Student: The target is the addiction module toxin RelE from the Patescibacteria group: MPYHAEFSDEFRELLQDLLKRNRVLHSRLAREIRKIIANPGVGKPLRHSLKFYRRTHVGSFVLLYEIVGRIVRFLDFDHHDKIYKK
The starting nanobody, numbered sequentially like the target, is: EVQLLESGGGLVQAGDSLRLSCAASGRTSSIKAMGWFRQAPGKEREFVAAISSSGSFTYYADSVKGRFTISRDNAKNTVYLQMNSLKPEDTAIYYCAAARVFRPLRLGLEGAYNYWGQGTQVTVSS

Modelled complex:
Amino acid sequence: MPYHAEFSDEFRELLQDLLKRNRVLHSRLAREIRKIIANPGVGKPLRHSLKFYRRTHVGSFVLLYEIVGRIVRFLDFDHHDKIYKK
Amino acid sequence: EVQLLESGGGLVQAGDSLRLSCAASGRTSSIKAMGWFRQAPGKEREFVAAISSSGSFTYYADSVKGRFTISRDNAKNTVYLQMNSLKPEDTAIYYCAAARVFRPLRLGLEGAYNYWGQGTQVTVSS
Repeated sequence: MPYHAEFSDEFRELLQDLLKRNRVLHSRLAREIRKIIANPGVGKPLRHSLKFYRRTHVGSFVLLYEIVGRIVRFLDFDHHDKIYKK
Repeated sequence: EVQLLESGGGLVQAGDSLRLSCAASGRTSSIKAMGWFRQAPGKEREFVAAISSSGSFTYYADSVKGRFTISRDNAKNTVYLQMNSLKPEDTAIYYCAAARVFRPLRLGLEGAYNYWGQGTQVTVSS
């Protein structure tokens, strides 16, 4: 059975903003998202209390997602210097 | 300044349902996420559930998945926690919290939340 993506309104807004500000990075992120939907195991699990989340990289940026059954929930995308901070 | 006011706590029997409400007032436009935490006697406060300001992202502690549902009013100043199939171990003071930054990785952490309510007691008898 194929995996299906789930996007919050917050993540959709992030994508829209990215498209306006950096079309090249948006295109690379879109490709990474398609790759993850096809094979969600490509990202690495996080450690400690966050071990159910997975991450991949697009350049110096981190894409966070999780797998719930056959749904891939895309959570956040930001520079590695910022995404782990409060 | 944001103020949070919880309501809806009480004494119920195991198996019952209860709905908690959290009304936000003040600079509510600065709120990007809201959550519920709980603290049982003698235990550390623990994460229960969180919801983004849009309402489209929700996250739950494993101990409550399938039994509790977090939601928000379209007016976006009130968040609810619907608690079904209550158990004695759900007995706790339930706190509403609000965050100025939406960061999914941190929503389960007390430190992510800038504003806290005073709490409402939920007691579940066996």

Tutor: All structures and binding effects here come from computational prediction, not laboratory measurement.

Student: What does Leu105Tyr do to the nanobody?

Tutor: Predicted affinity decreases sharply. Leu105, in CDR3, nestles among target Leu50, Tyr53, Leu64 and Tyr84. With tyrosine, no reliable binding arrangement emerges, suggesting that its long, hydroxyl-tipped ring fits this hydrophobic site poorly. The starting design remains the incumbent, the best so far.

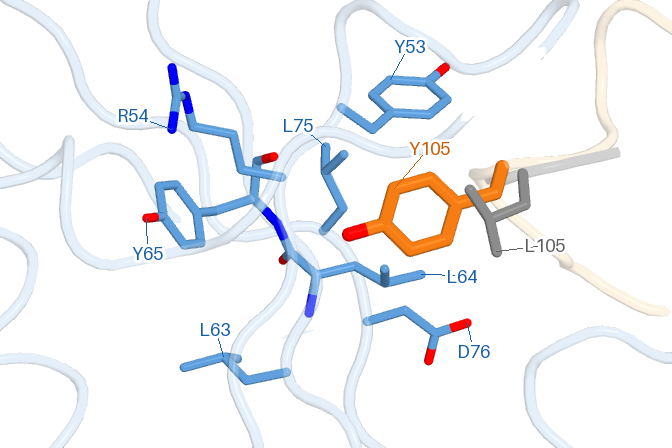
Leu105Tyr is overlaid on the earlier pose near target Tyr53 and Leu64, with the old side chain gray, the new orange and target residues blue. Here and below, any dashes link polar atoms that lie close in one sampled model; a bond that most other predictions lack is treated as absent in the text.

Student: What about Arg106Ile + Asn114Asp?

Tutor: Predicted affinity increases, making this the incumbent. In CDR3, Arg106 lay against target Lys86, while isoleucine touches both Lys85 and Lys86. Asp114 turns a glancing contact with Lys86 into a salt bridge. Removing positive charge and adding negative charge plausibly suits this lysine-rich tail, though neither replacement is tested alone.

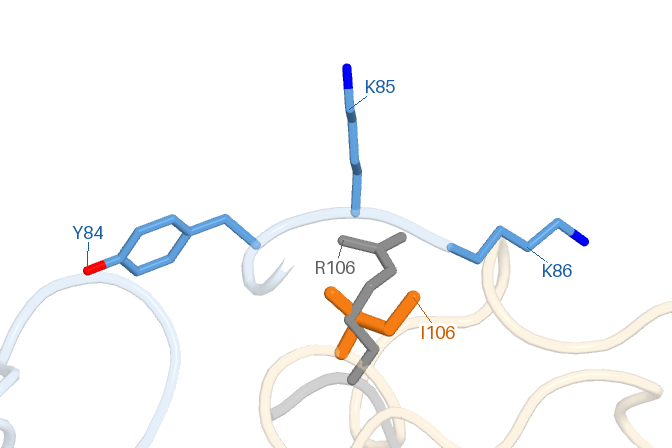
Arg106Ile is shown with target Tyr84, Lys85 and Lys86.

Student: And Tyr59Leu + Arg100Lys + Gly111Lys?

Tutor: This design takes over, as predicted affinity increases. In CDR2, Leu59 trades tyrosine's contact with target Tyr53 for Leu50 and Lys51, and framework Phe47 also reaches Leu50. Position 100 has no consistent contact before or after, and position 111 loses its backbone hydrogen bond to target Lys86. Hydrophobic packing around Leu50 may help, but the credit cannot be divided.

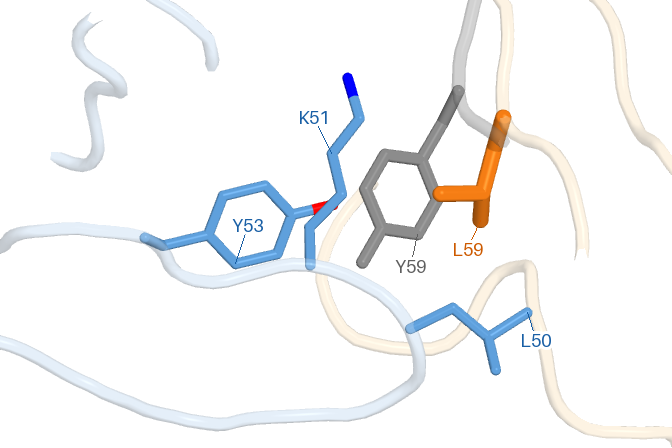
Tyr59Leu appears beside target Leu50, Lys51 and Tyr53.

Student: How does Ser52Tyr + Arg103His + Pro104Arg fare?

Tutor: There is a large decrease in predicted affinity, and the complex becomes uncertain. In the incumbent, Ser52 hydrogen-bonds to target Glu10, Arg103 forms salt bridges with Asp76 and Asp78, and Pro104 rests against Leu64 and Asp76. Histidine is shorter than arginine and mostly neutral, so it probably cannot keep those bridges, but any of the three replacements could be responsible.

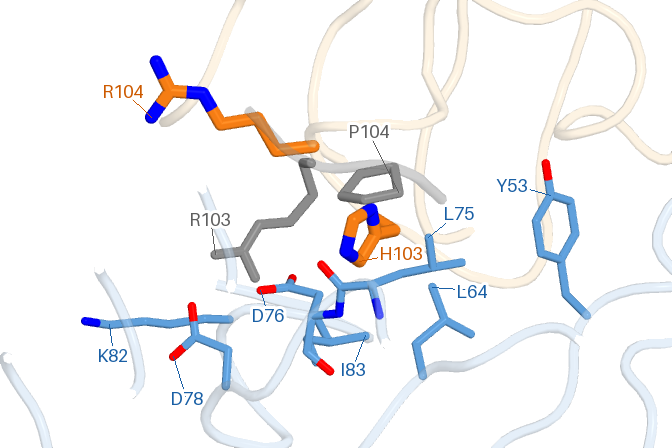
Arg103His and Pro104Arg are drawn near target Leu64, Asp76 and Asp78.

Student: What happens with Phe57Lys + Pro104Leu + Asp114His?

Tutor: Predicted affinity decreases steeply, and the nanobody binds differently in the model. Phe57 touched target Leu75; lysine pairs with Glu66 but sits near the like-charged Arg73. Leu104 finds more hydrophobic partners, including target Leu50 and Leu75, while His114 loses the Lys86 salt bridge. New contacts need not mean a better design.

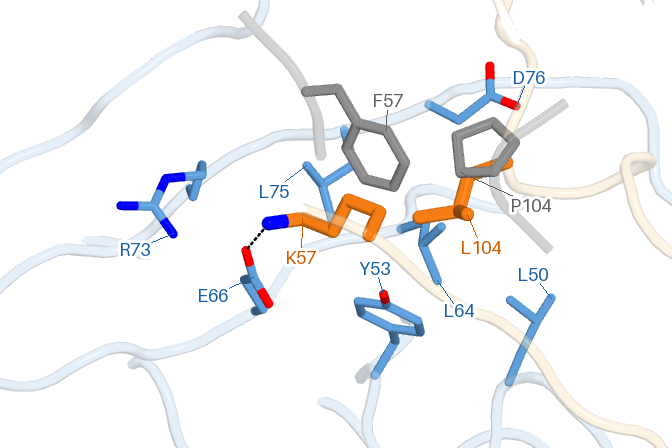
Pro104Leu and Phe57Lys are shown among target Leu50, Glu66, Arg73 and Leu75.

Student: And Ser56Asn + Phe102Asn + Pro104Lys?

Tutor: The result is a large decrease in predicted affinity, with no dependable placement. Ser56 hydrogen-bonded to target Glu10 and the Asp9 backbone, and Phe102 leaned against Glu10. Disturbing both while bringing a charge toward target Leu64 may be too much, though the effects are inseparable.

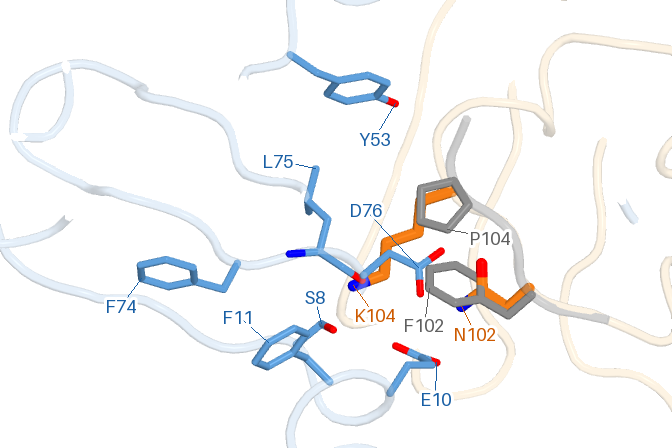
Pro104Lys and Phe102Asn are overlaid on the earlier pose near target Glu10, Tyr53 and Asp76.

Student: What does Phe57Asp do?

Tutor: Predicted affinity increases, and this becomes the incumbent. Aspartate gives up the ring's contact with target Leu75 for a salt bridge with Arg73 and a hydrogen bond to Ser8. These apparently outweigh the nearby negative charge of Glu10 and a lost backbone hydrogen bond from binder Pro104 to target Tyr53. Because the replacement stands alone, the gain belongs to it.

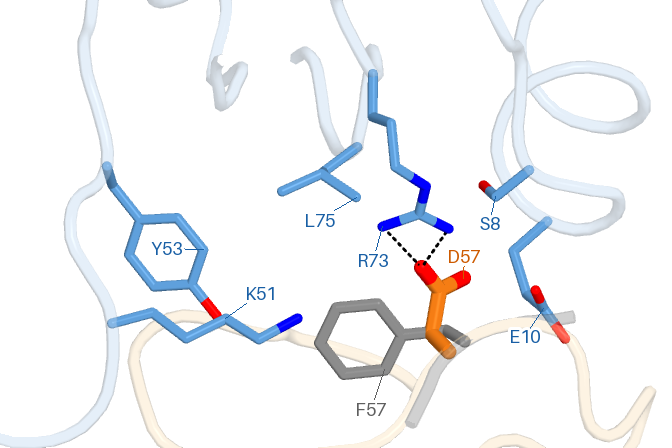
Phe57Asp is drawn with target Ser8, Glu10, Arg73 and Leu75.

Student: How about Ser53Arg + Arg103His?

Tutor: Predicted affinity decreases greatly, and the model cannot place the nanobody with confidence. Ser53 only grazed target Glu10, whereas Arg103 bridged Asp76 and Asp78. Both designs containing His103 fare badly, which points toward those salt bridges, although a bulky Arg53 could also interfere.

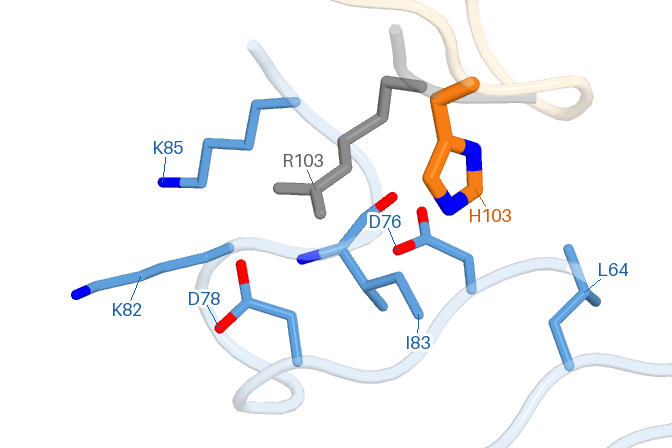
Arg103His is overlaid on the earlier pose beside target Asp76 and Asp78.

Student: What comes of Ser53Thr + Gly108Asn?

Tutor: A large decrease in predicted affinity follows. Thr53 skims target Glu10 just as serine did, and Asn108 makes fuller contact with Leu50 than glycine did. The contacts don't explain the loss; perhaps CDR3 needs glycine's backbone freedom.

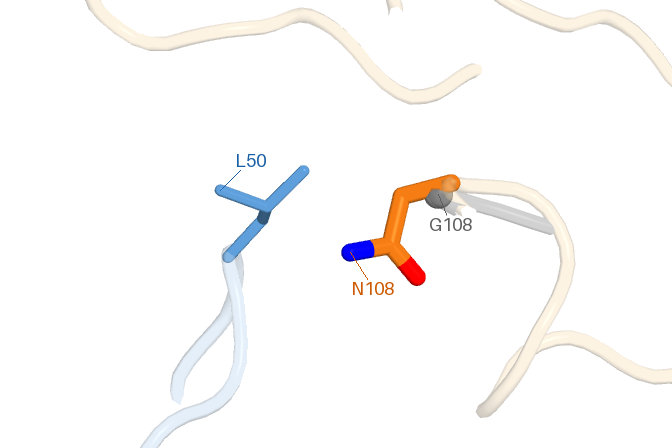
Gly108Asn appears next to target Leu50.

Student: And Ser52Asp?

Tutor: Predicted affinity decreases sharply, leaving no trustworthy complex. Serine's hydroxyl hydrogen-bonded to target Glu10. Aspartate cannot normally donate that bond and would put one negative charge against another, the likely cause.

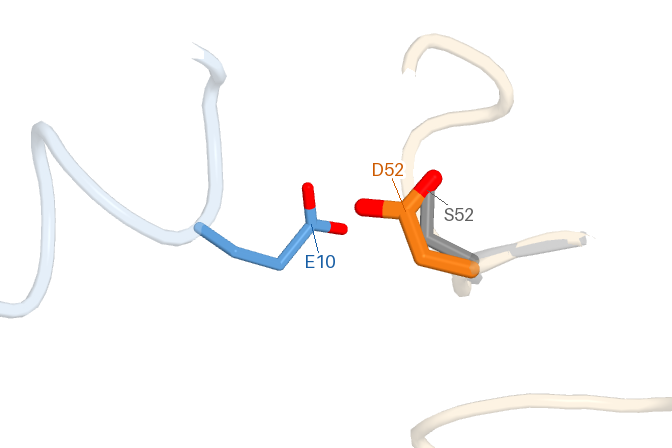
Ser52Asp is overlaid on the earlier pose beside target Glu10.

Student: What about Ser56Tyr + Phe102Gln?

Tutor: Here predicted affinity decreases heavily, and the binding arrangement is unresolved. In the incumbent, Ser56 hydrogen-bonds to target Glu10 and, through its backbone, to Arg73. Tyrosine may crowd that spot, while glutamine removes the broad ring lying against Glu10. Either could matter.

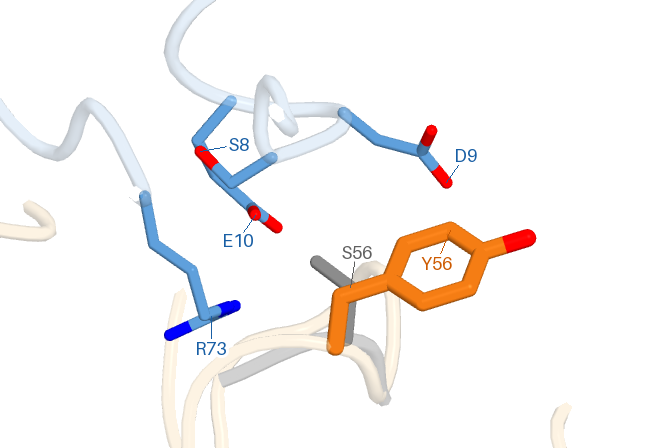
Ser56Tyr is overlaid on the earlier pose near target Ser8, Glu10 and Arg73.

Student: How does Thr58Gln + Phe102Leu + Lys111Tyr turn out?

Tutor: Predicted affinity decreases a great deal, without a convincing docked structure. Thr58 used its backbone to bond with target Lys51, and Lys111 only brushed Tyr84 and Lys86. Losing Phe102's ring against Glu10 is a suspect, since every design replacing it suffers, but it never changes alone.

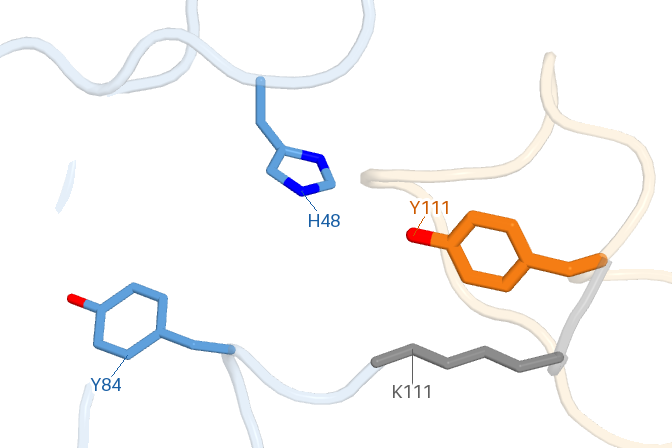
Lys111Tyr is shown with target His48 and Tyr84.

Student: And Ser56Leu + Pro104Met + Ile106Arg?

Tutor: The decrease in predicted affinity is large, and the nanobody shifts. Leu56 loses serine's hydrogen bonds, and binder Ser54 loses its side-chain bond to target Glu10. Met104 moves from target Leu64 to Leu75. Arg106 leaves Tyr84, Lys85 and Lys86 to pair with Asp78, close to the positive Lys82. The new contacts apparently cannot make up for those lost.

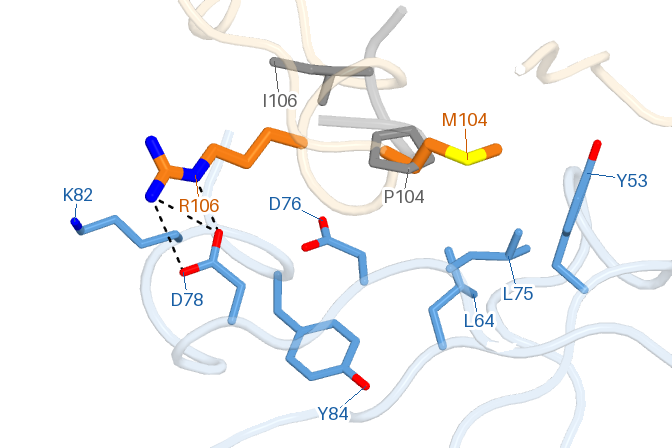
Pro104Met and Ile106Arg are drawn near target Leu75, Asp78 and Lys82.

Student: What does Ser54Gly do?

Tutor: Predicted affinity is essentially unchanged, so the incumbent stays. Serine touched target Asp9 and hydrogen-bonded to Glu10, while glycine only grazes them. However, binder Ser53 now bonds to Glu10, and Arg103 to the backbone of target Lys82, which may compensate.

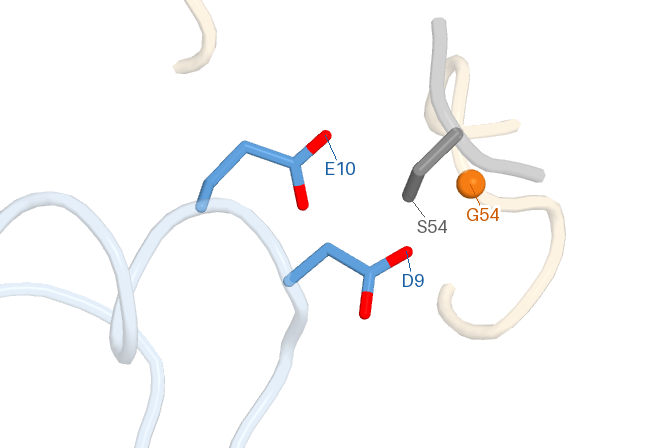
Ser54Gly appears beside target Asp9 and Glu10.

Student: What about Leu105Asp?

Tutor: Predicted affinity decreases drastically, and no credible complex emerges. The incumbent's leucine sits among target Leu46, Tyr53, Leu64, Ile83 and Tyr84, where burying a charge would be costly. Together with the tyrosine result, this suggests the pocket selects for both shape and hydrophobicity.

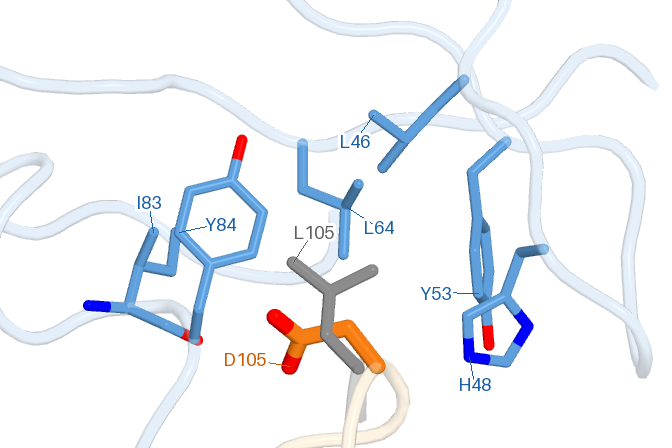
Leu105Asp is overlaid on the earlier pose among target Leu46, Tyr53, Leu64, Ile83 and Tyr84.

Student: And Leu59Tyr + Ile106Arg?

Tutor: Predicted affinity decreases with these two returns to starting residues. Tyr59 gives up target Leu50 and merely brushes Tyr53. Arg106 trades contact with Tyr84, Lys85 and Lys86 for a salt bridge to Asp78. Binder Asp114 also loses its bridge to target Lys86, and binder Lys65 its bond to the Leu50 backbone. This supports Leu59 and Ile106 as a pair without separating them.

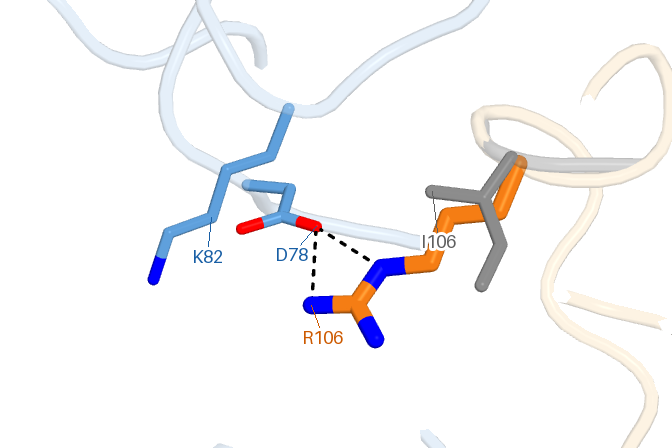
Ile106Arg is shown near target Asp78 and Lys82, with the old binder overlaid on the new pose.

Student: Which design is best overall?

Tutor: The one carrying Phe57Asp + Tyr59Leu + Arg100Lys + Arg106Ile + Gly111Lys + Asn114Asp. Its predicted affinity is far above the starting design's, though the modelled interface is only moderately certain.
Its sequence is: EVQLLESGGGLVQAGDSLRLSCAASGRTSSIKAMGWFRQAPGKEREFVAAISSSGSDTLYADSVKGRFTISRDNAKNTVYLQMNSLKPEDTAIYYCAAAKVFRPLILGLEKAYDYWGQGTQVTVSS

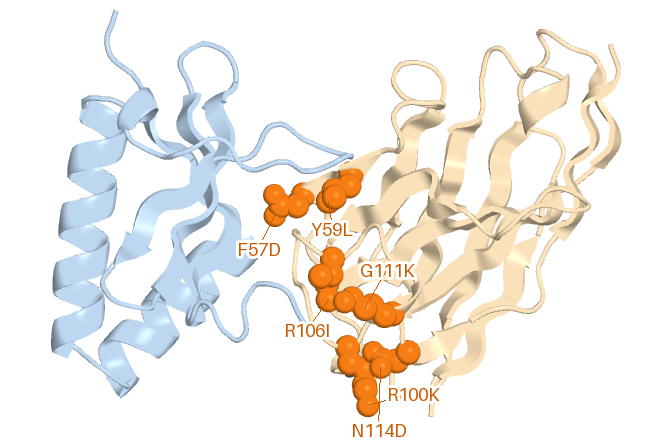
The whole final complex shows the target in pale blue, the binder in pale orange and side chains differing from the start as orange spheres.

Student: What does this target want from a binder?

Tutor: The predictions favor a hydrophobic center surrounded by matched polar contacts. Single replacements give the firmest lessons: leucine at binder position 105 for the pocket around target Tyr53, Leu64 and Tyr84, a small hydrogen-bond donor at 52 for Glu10, and aspartate at 57 for Arg73 and Ser8. Position 54 tolerates glycine.

Combined replacements suggest, less firmly, keeping Ser56 and Phe102 against target Glu10, Arg103 for Asp76 and Asp78, and compact Pro104 beside Leu64. They also favor aliphatic side chains at 59 for target Leu50 and at 106 for the lysine-rich tail, with Asp114 facing Lys86.

The predictions argue against tyrosine or aspartate at 105 and negative charge at 52. More tentatively, they discourage enlarging Ser53, Ser56 or Gly108, and placing positive charge at 57 or 106.